# Shaping a minibinder against a TruD domain

The target is the TRUD domain of tRNA pseudouridine synthase D from Psychrobacter arcticus. The starting design is a 77-residue helical minibinder that cannot be placed on it with any confidence.

Target sequence: GVPNYFGPQRFGRSGNNIREALSLFARPVPESRPQPNKGKRKRVPREQNSMELSAARSLIFNEILAARVRDGSWNTGLAGEVFNLDGSGSIFASDEIDHTLRARLETGDIHPTAVLWGTSNEKVSGKAAAMETDIVAQSPLLMQLAVGLEQRDIKAQRRALRL

Starting design: GSEEFRRELIDFLRQSKPKRIARVLRLAYRRIVARNPGVDPEAAARALLESVAPHIPREAKHQGERFLREVRRWRGR

Predicted structure:
Amino acid sequence: GVPNYFGPQRFGRSGNNIREALSLFARPVPESRPQPNKGKRKRVPREQNSMELSAARSLIFNEILAARVRDGSWNTGLAGEVFNLDGSGSIFASDEIDHTLRARLETGDIHPTAVLWGTSNEKVSGKAAAMETDIVAQSPLLMQLAVGLEQRDIKAQRRALRL
Amino acid sequence: GSEEFRRELIDFLRQSKPKRIARVLRLAYRRIVARNPGVDPEAAARALLESVAPHIPREAKHQGERFLREVRRWRGR
Repeated sequence: GVPNYFGPQRFGRSGNNIREALSLFARPVPESRPQPNKGKRKRVPREQNSMELSAARSLIFNEILAARVRDGSWNTGLAGEVFNLDGSGSIFASDEIDHTLRARLETGDIHPTAVLWGTSNEKVSGKAAAMETDIVAQSPLLMQLAVGLEQRDIKAQRRALRL
Repeated sequence: GSEEFRRELIDFLRQSKPKRIARVLRLAYRRIVARNPGVDPEAAARALLESVAPHIPREAKHQGERFLREVRRWRGR
């Protein structure tokens, strides 16, 4: 298989989508609806900046994948993995990689995953979860993106590390 | 520096919904432990929480306690 990175188009020309994500996340999260003005309405900004949110999640994913490519775990797996069944969107978690799971990894029946960052990422555990948290924690940029995604209640997803 | 990291963390805490504060603290904690490999993990977690406690809203005080429980559970497994 090959590493399942997001390509440059995800991030826009010169990484514009990341700069826009940072700008979005620097603004306060709206706490209340604006009151109707006499003859004028002031609207709460929409939280549907999907290109910026996608770019933020994609950058975090790519950085995690890069670290796992460097140590080989993108292919061999880590304890606590959430695995994706080849050819489908189905996932499952396992605390340990026993002989059966190892064989399934080697034949390409299952794939390790990493997070598309967001809330409720509880299935991943152990070394796999620690790796994701450590990569984000070591980078002020990635922390800023992660915090911004969570404060907008973006739900975490899993993406396969290899095709 | 450590003072610049503390200011960044305070900004993150101010921007975070109350229900997410424990997770922000966990990210900050992991960075501290990674940079200080001999540190006692629970002592580091308590020191971190104490250093930013004034910036945690009262309605989110339980998030600091949740963070400390998570650190202890990691060690206690």

All structures and binding changes here are computed, not measured. Each mutant is made from and compared with the working design, the best variant so far.

## 1. Arg31Tyr

Arg31Tyr, in the binder's second helix, is predicted to make it less sticky toward the target. An aromatic ring replaces a flexible positive side chain, but neither version docks reliably, so contacts cannot explain the decline. The starting design stays.

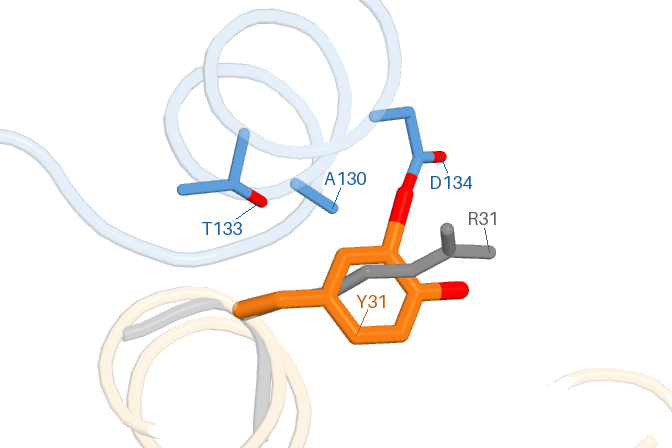
Arg31Tyr, with the old binder laid onto the new pose, the old side chain gray, the new one orange, and target Ala130, Thr133 and Asp134 blue. Only one of the repeated predictions is pictured each time, with dashes for its possible hydrogen bonds; some don't hold up in repeat predictions, and the text doesn't count them.

## 2. Gln15Ser

For Gln15Ser, the computed change in binding is a decrease. The mutation shortens a polar side chain in the binder's first helix. Placement remains too uncertain to suggest a cause, and Gln15 stays.

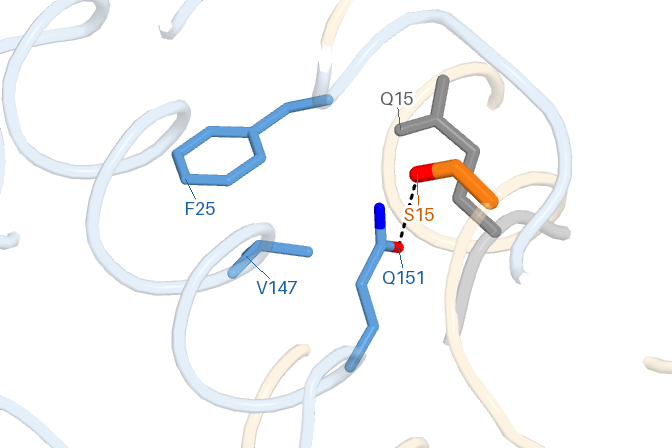
Gln15Ser beside target Phe25, Val147 and Gln151.

## 3. Phe12Leu

The first helix receives Phe12Leu, and the predicted outcome is a large improvement. The previously unplaced binder now adopts a well-defined position, with Leu12 against target Met143, Gln144 and Val147. Leucine is hydrophobic like phenylalanine, but smaller and more adaptable, and may fit this helical surface more easily. This mutant becomes the working design.

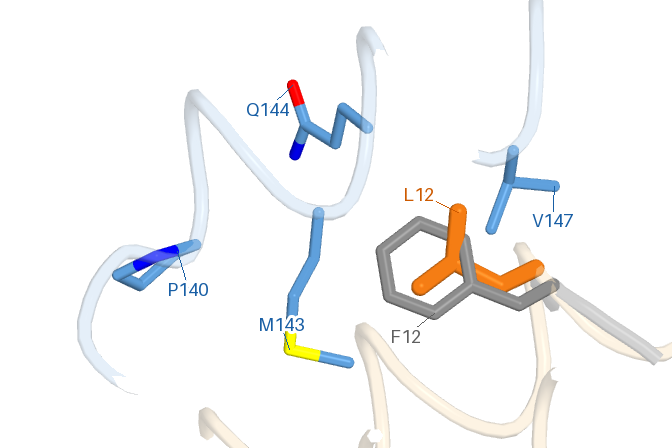
Phe12Leu beside target Pro140, Met143, Gln144 and Val147.

## 4. Arg31Tyr

In the Leu12 background, Arg31Tyr is expected to weaken binding greatly. Binder Arg31 rests against target Ala137 and Pro140, whereas the tyrosine mutant has no dependable placement. Arginine may therefore help seat the second helix, and it is retained.

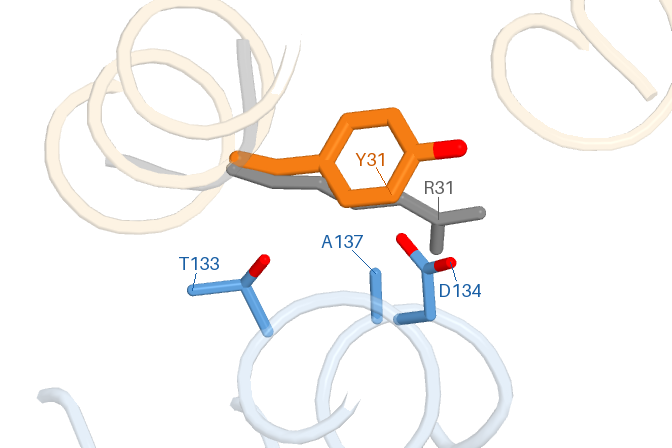
Arg31Tyr near target Thr133, Asp134 and Ala137, with the old binder laid onto the new pose.

## 5. Arg35Gln

With Arg35Gln applied, modelled binding is enhanced. This second-helix position only grazes target Gln138, both before and after. The mutation removes a positive charge at the edge of the interface, but the contacts do not explain the gain. Gln35 joins Leu12 in the working design.

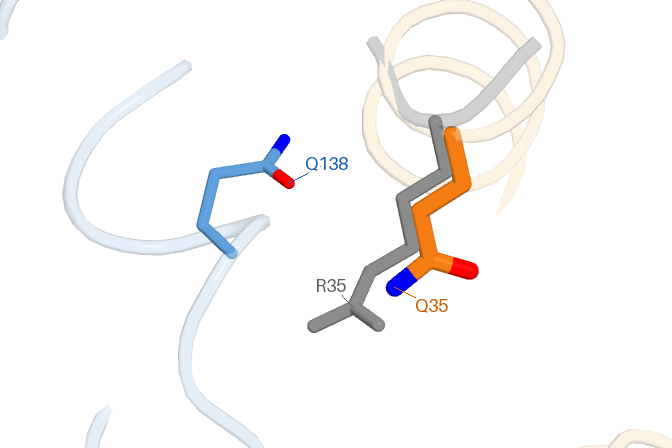
Arg35Gln beside target Gln138.

## 6. Gln15Ser

With Gln15Ser installed in this working design, the binder is predicted to be far inferior. Its Gln15 makes only glancing contact with target Phe25 and Gln151, yet with serine the whole placement becomes uncertain. Glutamine's longer polar reach may matter more than those light contacts suggest. The mutation is dropped.

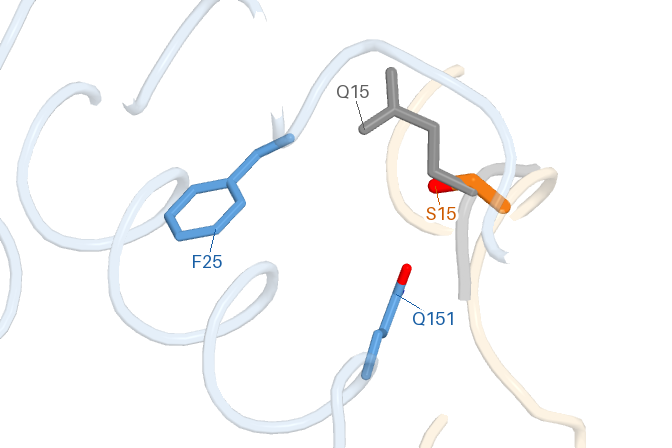
Gln15Ser beside target Phe25 and Gln151.

## 7. Glu8Leu

Glu8Leu renders the binder stickier in the prediction. In the first helix, glutamate merely brushes target Pro140, while leucine nestles against both Pro140 and Gln144. A nonpolar side chain probably suits the proline ring better than a charged group that is costly to remove from water.

Binder Phe5, Arg20 and Leu27 also gain packing against target Met143, Glu150 and Val136, respectively, although binder Val24 leaves target Val147. Leu8 is carried forward.

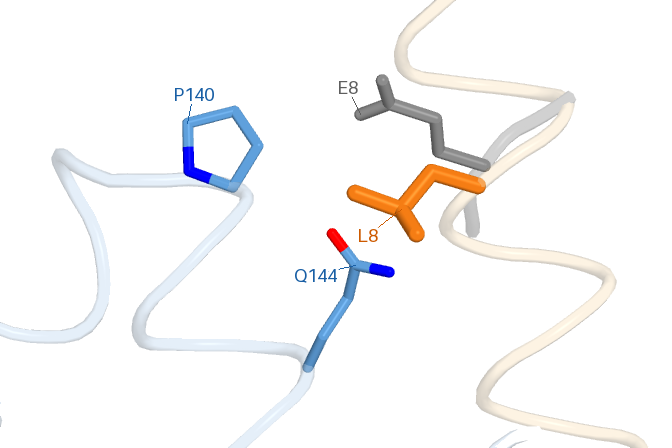
Glu8Leu beside target Pro140 and Gln144.

## 8. Leu12Phe

The reversal Leu12Phe gives a decrease in computed binding. Phenylalanine meets the same target residues as leucine: Met143, Gln144 and Val147. Some packing appears elsewhere, but binder Leu8 loses target Pro140, and binder Arg20 loses its hydrogen bond to the backbone of target Glu150. The larger ring may fit only by shifting its neighbors. Leu12 stays.

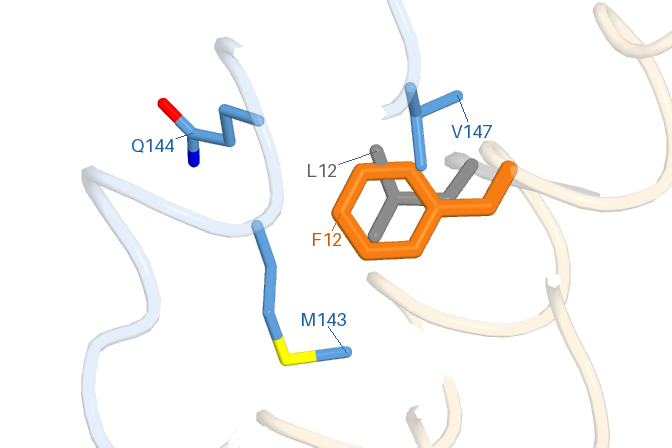
Leu12Phe beside target Met143, Gln144 and Val147.

## 9. Arg20Lys

The loop between the binder's first two helices receives Arg20Lys, with essentially no change in predicted binding. Lysine preserves the salt bridge to target Asp153 and the hydrogen bond to the Glu150 backbone, while trading packing on target Thr119 and Glu150 for Gln151. Either long, positive side chain seems adequate. The working design keeps Arg20.

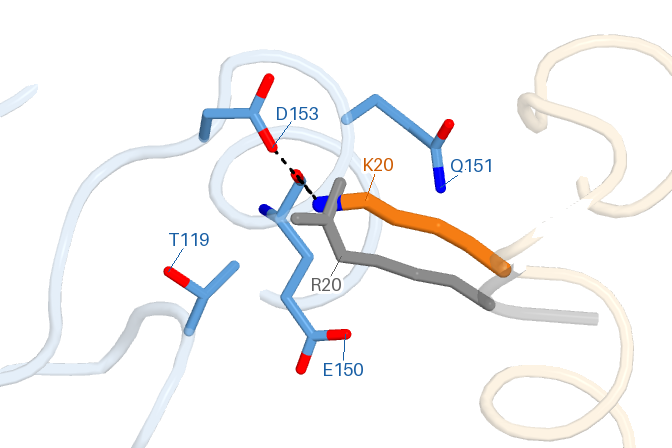
Arg20Lys beside target Thr119, Glu150, Gln151 and Asp153.

## 10. Arg31Tyr

With Leu8 and Gln35 now present, Arg31Tyr is expected to weaken binding. Binder Arg31 lies against target Ala137 and Pro140 and hydrogen-bonds to the backbone of Ala137 and Gln138. Tyrosine extends the packing to target Gln138 and Met143 but forfeits those bonds. Backbone carbonyls at the end of a helix are good partners for arginine, and extra packing apparently cannot replace them. Arg31 stays.

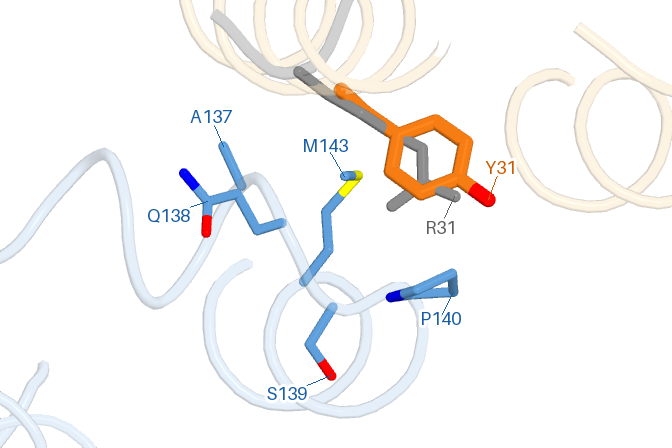
Arg31Tyr beside target Ala137, Gln138, Pro140 and Met143.

## 11. Val39Gly

With Val39Gly applied, modelled binding is roughly maintained. Neither residue at this binder loop position makes lasting contact with the target, which probably explains why the side chain is dispensable. Contacts shift elsewhere without clear benefit, and Val39 stays.

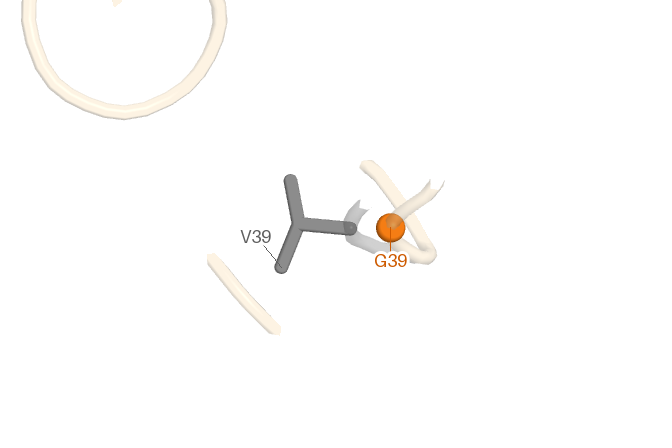
Val39Gly, with no target residue close enough to be drawn.

## 12. Arg23Ile

Installing Arg23Ile yields a far poorer predicted binder. Arg23, in the binder's second helix, forms a salt bridge with target Glu150, while isoleucine scarcely reaches target Trp117 and Glu150. Packing also disappears between binder Leu12 and target Met143, and between binder Arg20 and target Glu150. Losing the charge pair plausibly loosens the wider interface. The mutation is discarded.

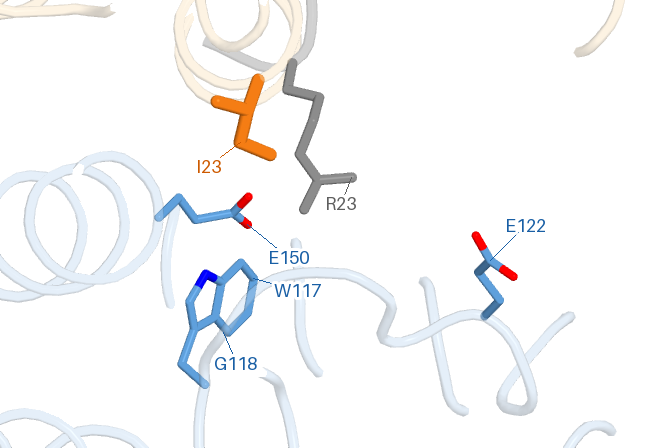
Arg23Ile beside target Trp117, Gly118, Glu122 and Glu150.

## 13. Arg30Tyr

Arg30Tyr is predicted to leave the binder less sticky. This second-helix position exchanges a salt bridge with target Asp134 for packing against Thr133. Binder Lys19 gains a salt bridge to target Asp153, but binder Leu12 and Arg20 lose contacts with target Met143 and Glu150, respectively. A neutral ring seems a poor substitute for a positive charge opposite Asp134, and Arg30 stays.

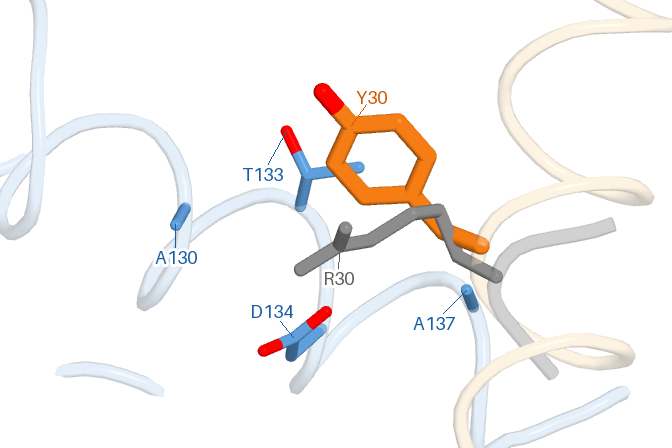
Arg30Tyr beside target Ala130, Thr133, Asp134 and Ala137.

## 14. Leu8Met

For Leu8Met, the computed change in binding is negligible. Methionine covers target Pro140 and Gln144 as leucine does. Given the poorer result with glutamate, this suggests that hydrophobic character matters more here than exact shape. Leu8 is retained.

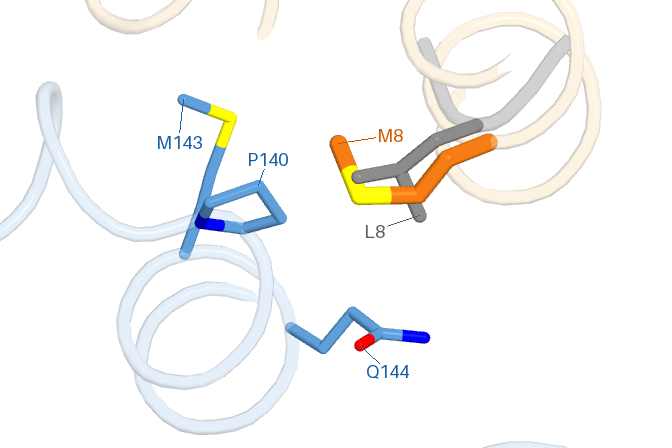
Leu8Met beside target Pro140, Met143 and Gln144.

## What this target wants from a binder

The best design overall is mutant 7, carrying Glu8Leu/Phe12Leu/Arg35Gln. It has a confidently modelled interface and is predicted to bind far better than the start.

Final design: GSEEFRRLLIDLLRQSKPKRIARVLRLAYRRIVAQNPGVDPEAAARALLESVAPHIPREAKHQGERFLREVRRWRGR

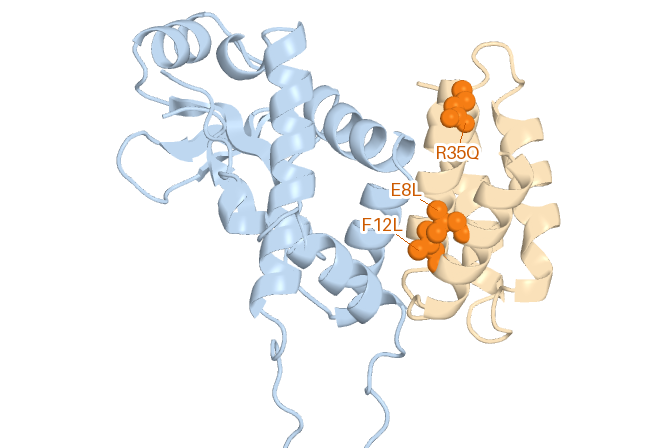
The final complex, with the target pale blue, the binder pale orange and the Glu8Leu/Phe12Leu/Arg35Gln side chains as orange spheres.

The predictions favor a hydrophobic face on the binder's first helix, where positions 5, 8 and 12 cover target Pro140, Met143, Gln144 and Val147. Leucine or methionine suits position 8, and leucine suits position 12. Glutamine is preferred at binder positions 15 and 35. In the final model, Gln15 forms a backbone hydrogen bond with target Gln151, while the benefit of Gln35 remains unexplained.

Around that face, the predictions favor positive side chains with specific partners: arginine or lysine at binder position 20 for target Asp153, and arginines at 23 for target Glu150, at 30 for target Asp134, and at 31 for the target backbone at Ala137 and Gln138.

In the binder, they argue against glutamate at 8, phenylalanine at 12, serine at 15, isoleucine at 23 and tyrosine at 30 or 31, even where the replacement adds packing.